The starting design is a nanobody aimed at an ABM domain-containing protein from Listeria.

Target sequence: MLHIEARITIKAEQTNAFLQAAQEVIAATRAEVGNHGYELVQSTENETVYYMLEKWEDMDAITKHNESKHFKNFQKLAANFVAKPLEIAVLTPIER

Starting nanobody: EVQLVESGGGLVQAGGSLRLSCVASGIKFKLFYLAWYRQPPGNERDWVATIFNELILYADSVKGRFTVSRDNAKNTLYLQMNSLEPEDTATYYCWDDFRHIWGQGTLVTVSS

Residues are numbered sequentially along each chain, not by an antibody scheme. The nanobody's CDR1 lies against the target's helical Met59, Thr63 and Asn66 and reaches Leu86 and Ile88. CDR2 covers the target from Phe71 to Val82, framework Trp47 rests on target Pro85, and CDR3 meets the target strand bearing Ile88 and Val90.

All structures and binding effects here are computed, not measured. Each mutant is built on and compared with the baseline, the best design so far.

## Mutant 1

In CDR2, Asn53 hydrogen-bonds to the backbone of target Asn66 and packs against target Gln75. Is Asn53→Gly predicted to give a stronger binder, a weaker binder or no change?

A much stronger binder, which becomes the baseline. Gly53 only grazes Gln75, but the binder's Thr50 and Leu57 now reach target Pro85, and its Glu54 gains a backbone hydrogen bond to Gln75. Glycine's flexibility probably lets the loop settle closer.

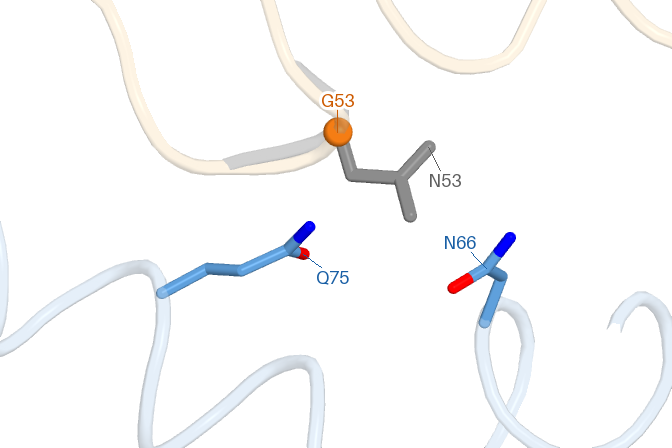
Asn53→Gly near target Asn66 and Gln75, with the old side chain gray, the new one orange and target residues blue. Throughout, dashed lines are the polar contacts of just the one model drawn; the text follows the consensus of the predictions, so the two can differ.

## Mutant 2

Leu57 of CDR2 sits on target Ala79, Val82 and Pro85. Would Leu57→Lys help or hurt the predicted interaction?

Hurt, badly. No reliable bound arrangement emerges. The patch is nonpolar, so a charged side chain likely gives up water there with little in return.

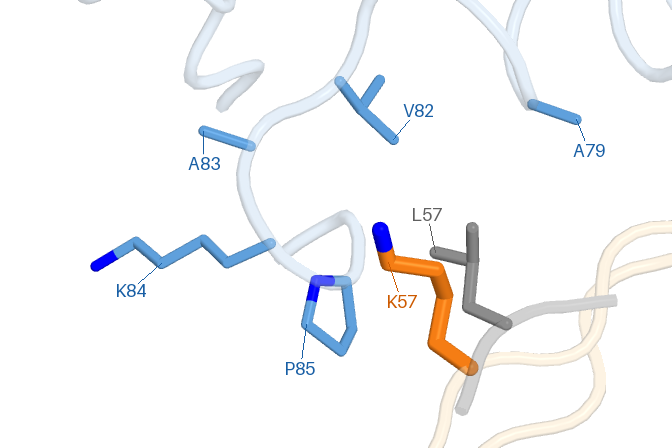
Leu57→Lys with target Ala79, Val82 and Pro85.

## Mutant 3

In CDR2, Thr50 touches target Pro85, while Phe52 packs against target Phe71 and Ile88 and makes a backbone hydrogen bond to target Gln75. Does Thr50→Glu/Phe52→Ile raise predicted binding?

It doesn't; it lowers it sharply, leaving the pose uncertain. A charge beside Pro85 may be costly, or branched isoleucine may disturb the loop. The pair cannot separate these possibilities.

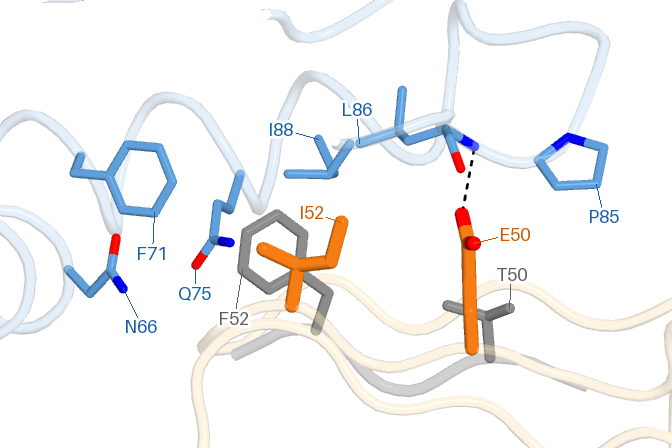
Thr50→Glu/Phe52→Ile with target Phe71, Gln75, Pro85 and Ile88.

## Mutant 4

Thr50 rests on target Pro85, and its CDR2 neighbor Leu55 on the target's helical Gln75, Ala78 and Ala79. Where does the prediction put Thr50→Asp/Leu55→Phe: stronger, weaker or unchanged?

Far weaker, with no dependable pose. An acid at position 50 is again a suspect, but phenylalanine could equally be too bulky against the helix.

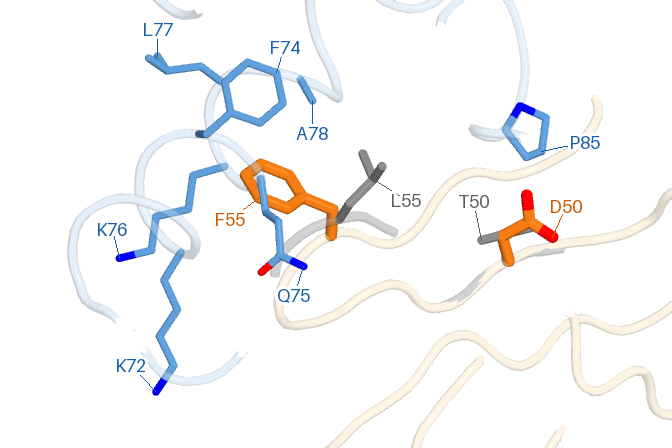
Thr50→Asp/Leu55→Phe, laid onto the baseline's pose, with target Gln75, Ala78 and Pro85.

## Mutant 5

Leu57 covers target Ala79, Val82 and Pro85. Is Leu57→Tyr expected to help or hurt?

Hurt, and by a lot. The nanobody cannot be placed with confidence. Taken with the lysine result, this suggests that the patch needs a side chain both compact and nonpolar.

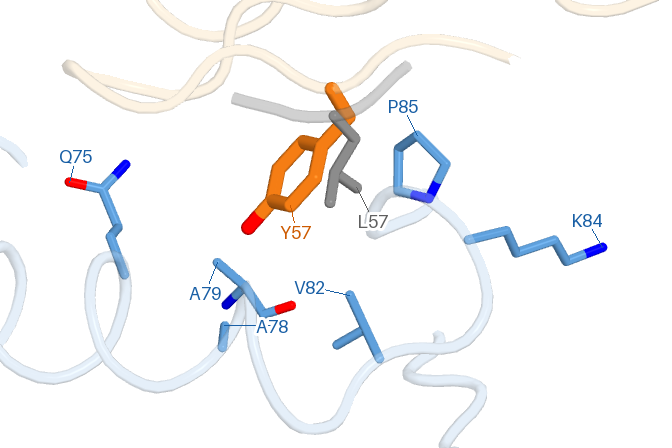
Leu57→Tyr with target Ala79, Val82 and Pro85.

## Mutant 6

In CDR1, Phe29 has no consistent target contact in the baseline, and Lys30 forms a salt bridge with target Glu67. Does Phe29→Tyr/Lys30→Pro increase modelled binding?

It does, and both mutations join the baseline. Tyr29 packs against target Met59 and Pro30 against target Thr63. The salt bridge goes, as do the contacts of binder Phe52 with Ile88 and binder Phe98 with Met59. Closer packing or a stiffer loop may outweigh these losses, though neither mutation can take the credit alone.

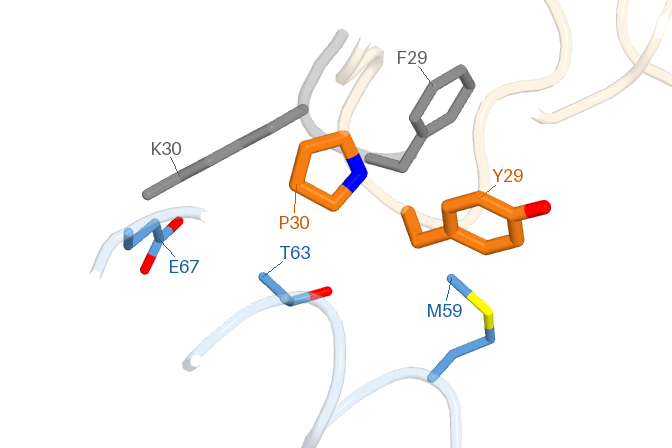
Phe29→Tyr/Lys30→Pro with target Met59, Thr63 and Glu67.

## Mutant 7

Tyr33 of CDR1 hydrogen-bonds to the backbone of target Leu86 and packs against Leu86 and Ile88; Gly53 just brushes target Gln75. Should Tyr33→Phe/Gly53→Asn bind more strongly, more weakly or the same in the prediction?

More weakly. Phe33 keeps the packing but loses the hydrogen bond. Asn53 bonds to target Asn66 and Gln75, and binder Phe98 gains packing, yet the binder's Glu54 loses its backbone bond to Gln75 and Leu55 its contact there. Undoing the earlier glycine gain plausibly explains the drop, though the missing hydroxyl may contribute.

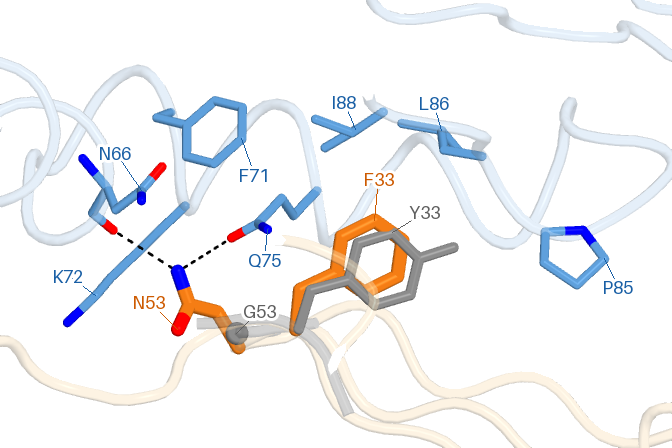
Tyr33→Phe/Gly53→Asn with target Asn66, Gln75, Leu86 and Ile88.

## Mutant 8

Phe52 leans on target Phe71 and makes a backbone hydrogen bond to target Gln75. Would Phe52→Pro help or hurt the computed interaction?

Hurt, severely. Pro52 keeps the backbone bond but leaves Phe71, and binder Tyr33 shifts from target Leu86 to a hydrogen bond with Asn66. Proline's restricted backbone may strain CDR2, a cost the contacts alone would not reveal.

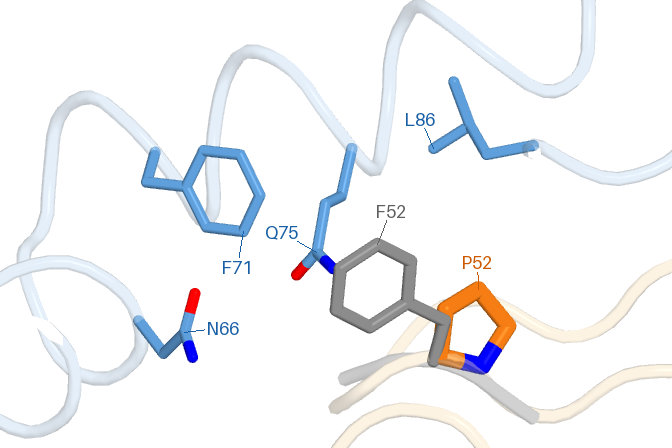
Phe52→Pro with target Asn66, Phe71, Gln75 and Leu86.

## Mutant 9

Glu54 of CDR2 lies along target Lys72, Gln75 and Lys76, its backbone hydrogen-bonded to Gln75. Does Glu54→Leu raise predicted binding?

It doesn't; binding is about flat, and Glu54 stays. Leu54 still touches both lysines and keeps the backbone bond. Despite the positive neighbors, the negative charge seems to add little.

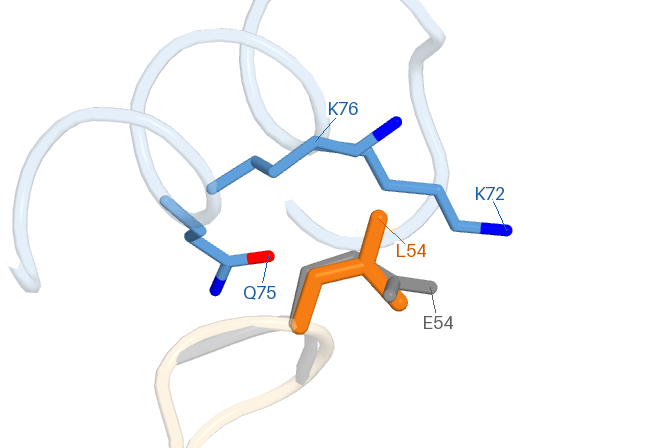
Glu54→Leu with target Lys72, Gln75 and Lys76.

## Mutant 10

In CDR3, Asp97 hydrogen-bonds to the backbone of target Ile88. Is Asp97→Glu predicted to be stronger, weaker or no different?

Stronger, so it enters the baseline. Glu97 keeps the bond and also packs against Ile88, while binder Phe32 picks up target Ile62. The extra methylene probably gives a more comfortable reach to the strand.

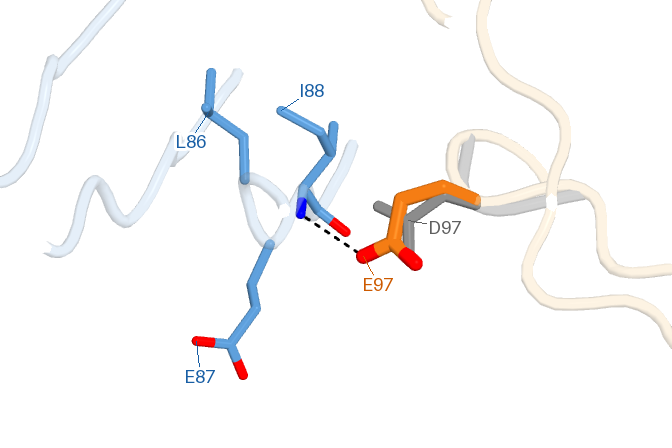
Asp97→Glu with target Leu86, Glu87 and Ile88.

## Mutant 11

Leu57 contacts target Ala79, Val82 and Pro85, and Phe98 of CDR3 contacts target Ile88 and Val90. Would Leu57→Tyr/Phe98→Gln help or hurt modelled binding?

Hurt, greatly, and the pose is unresolved. Tyr57 already did this on its own, so little can be concluded about putting polar glutamine on the nonpolar strand residues.

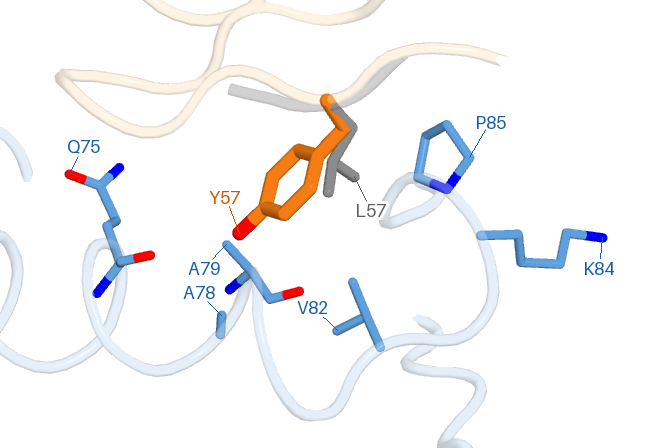
The Leu57→Tyr mutation of this pair, laid onto the baseline's pose, with target Ala79, Val82 and Pro85.

## Mutant 12

Ile56 of CDR2 makes only glancing contact with target Ala79. Is Ile56→Arg expected to improve binding?

It isn't; the prediction hardly moves, and Ile56 stays. Arg56 likewise skims Ala79, and binder Phe32 slips off target Met59. This side chain probably faces mostly solvent, where a charge is easily accommodated.

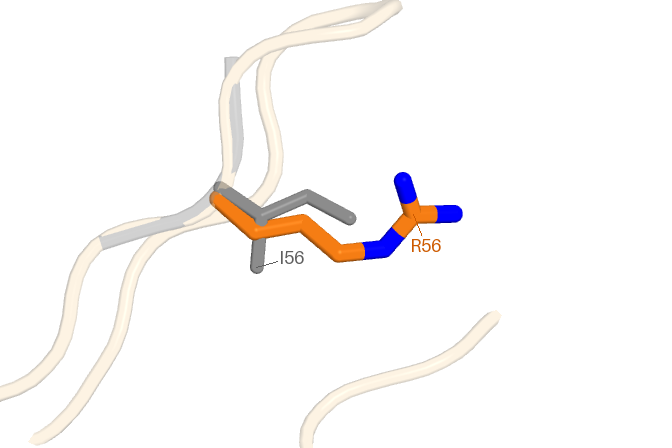
Ile56→Arg, with no target residue close enough to be drawn.

## Mutant 13

Phe32 of CDR1 spans target Met59, Ile62, Thr63 and Asn66, while Phe98 lies on target Ile88 and Val90. Does Phe32→His/Phe98→Trp come out as a stronger, weaker or unchanged predicted binder?

Weaker. His32 stays on Thr63 and Asn66 and hydrogen-bonds to the latter, but leaves Met59 and Ile62. Trp98 extends its packing to target Ile4 and Ile62. The larger ring may crowd the site, or histidine may suit the helix less well; the added contacts bring no net benefit.

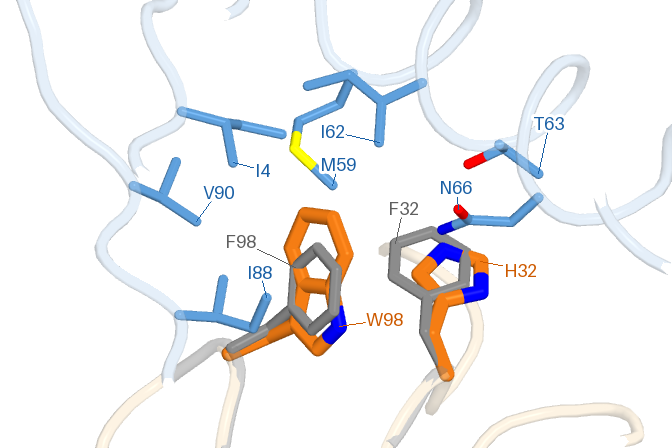
Phe32→His/Phe98→Trp with target Ile4, Ile62, Asn66, Ile88 and Val90.

## Mutant 14

Phe52 has its ring against target Phe71 and its backbone bonded to target Gln75. Would Phe52→Asp help or hurt the predicted interaction?

Neither, really, and Phe52 is kept. Asp52 holds the backbone bond without touching Phe71. Binder Tyr33 trades its hydrogen bond to target Leu86 for one to Asn66, and binder Glu97 gains contact with target Glu87. The ring thus looks dispensable. Proline caused similar contact changes, which points to its backbone constraint as the likelier problem.

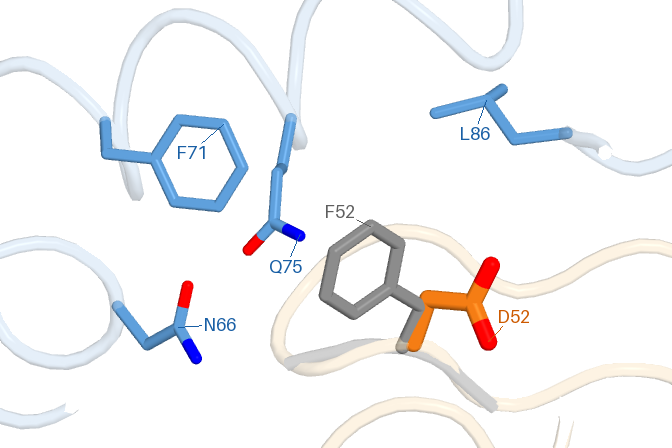
Phe52→Asp with target Asn66, Phe71, Gln75 and Leu86.

## Mutant 15

Phe32 packs along target Met59, Ile62, Thr63 and Asn66. Does Phe32→Pro raise computed binding?

It doesn't; binding stays roughly level, and the baseline stands. Pro32 touches only Asn66, while binder Tyr29 gains target Asp60. The contacts don't explain why so much lost packing costs so little. The result casts some suspicion on Trp98 in Mutant 13, without isolating it.

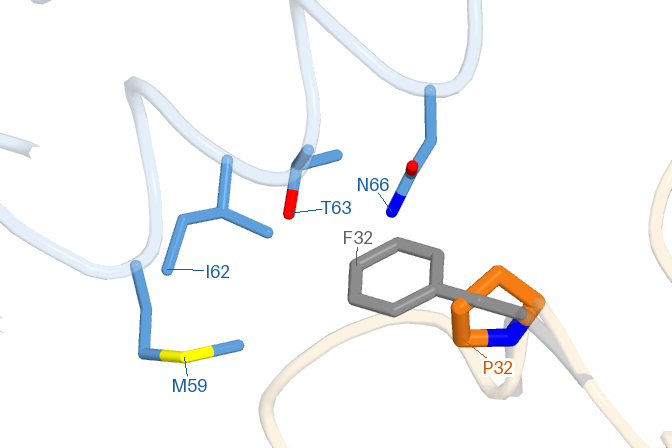
Phe32→Pro with target Met59, Ile62, Thr63 and Asn66.

## Mutant 16

Pro30 rests on target Thr63, and Leu57 on target Ala79, Val82 and Pro85. Is Pro30→Leu/Leu57→Tyr modelled as stronger, weaker or the same?

Much weaker, without a trustworthy pose. Every mutant carrying Tyr57 has behaved this way, so the effect of Leu30 remains hidden.

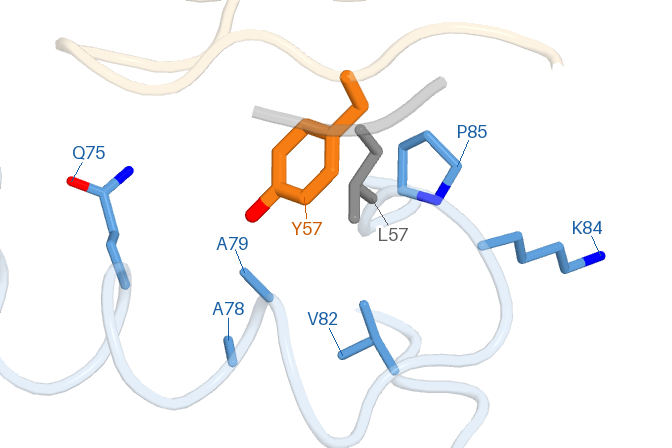
The Leu57→Tyr mutation of this pair with target Ala79, Val82 and Pro85.

## Mutant 17

Phe98 covers target Ile88 and Val90. Would Phe98→Arg be expected to help or hurt?

Hurt, heavily. No convincing complex is predicted. These strand residues offer a greasy surface, and burying arginine's charge against them is probably expensive.

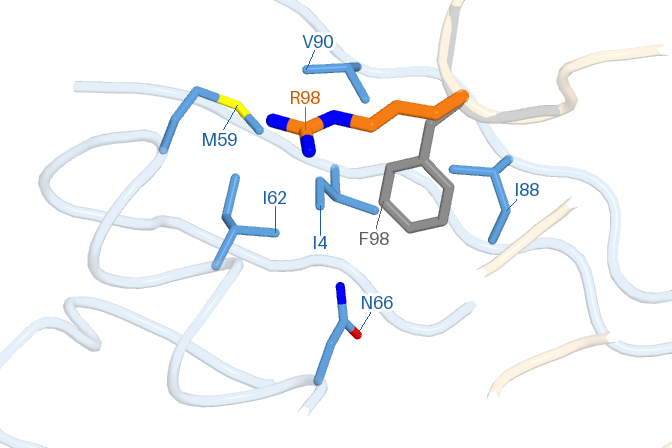
Phe98→Arg, laid onto the baseline's pose, with target Ile62, Ile88 and Val90.

## Mutant 18

Glu97 packs against target Ile88 and hydrogen-bonds to its backbone. Does Glu97→Lys raise predicted binding?

It doesn't; it lowers it. Lys97 forms a salt bridge with target Glu87 but gives up Ile88, and the binder's Phe32 and Leu57 lose some packing. Unlike aspartate or glutamate, lysine's side chain cannot accept a hydrogen bond, and the new charge pair seems a poor substitute for holding the strand.

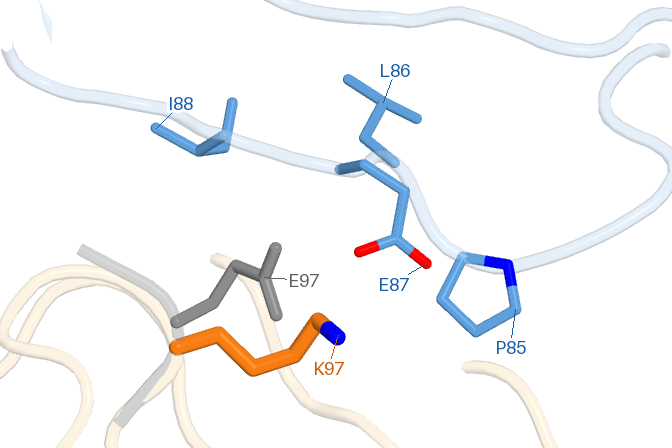
Glu97→Lys with target Glu87 and Ile88.

## What the target asks of a binder

The best design is Mutant 10, carrying Phe29→Tyr/Lys30→Pro/Asn53→Gly/Asp97→Glu. It is predicted to bind far better than the start, with a confidently modelled interface.

Final nanobody: EVQLVESGGGLVQAGGSLRLSCVASGIKYPLFYLAWYRQPPGNERDWVATIFGELILYADSVKGRFTVSRDNAKNTLYLQMNSLEPEDTATYYCWDEFRHIWGQGTLVTVSS

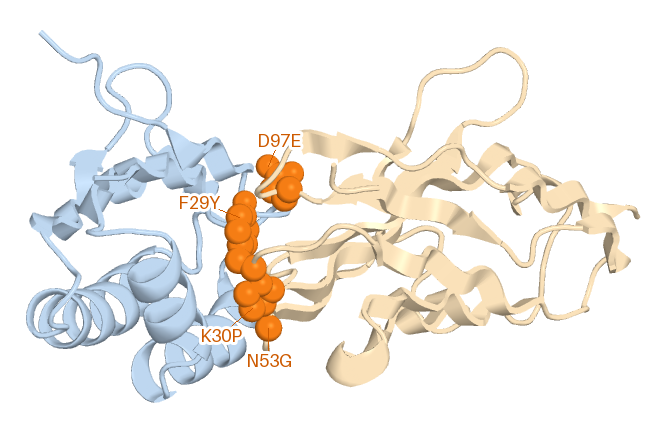
The whole final complex, with the target pale blue, the binder pale orange and side chains that differ from the start as orange spheres.

The predictions favor covering the target's nonpolar patches with side chains of matching size: leucine at binder position 57 against target Ala79, Val82 and Pro85, and phenylalanine at 98 against target Ile88 and Val90. They favor an acid at 97, glutamate over aspartate, bonded to the Ile88 backbone. Glycine at 53 appears to let CDR2 settle along the helix bearing target Gln75, and Tyr29 with Pro30, supported only as a pair, suits target Met59 and Thr63.

The binder's Tyr33, Trp47, Leu55 and His100 also contact the target, but none is tested alone. Positions 32, 52, 54 and 56 each tolerate a very different side chain, without gain.

The predictions disfavor lysine or tyrosine at 57, arginine at 98, proline at 52 and lysine at 97. Acids at 50 and tryptophan at 98 are doubtful too, though seen only in pairs. Across this surface, well-fitted packing and hydrogen bonds involving the backbone appear to count for more than salt bridges.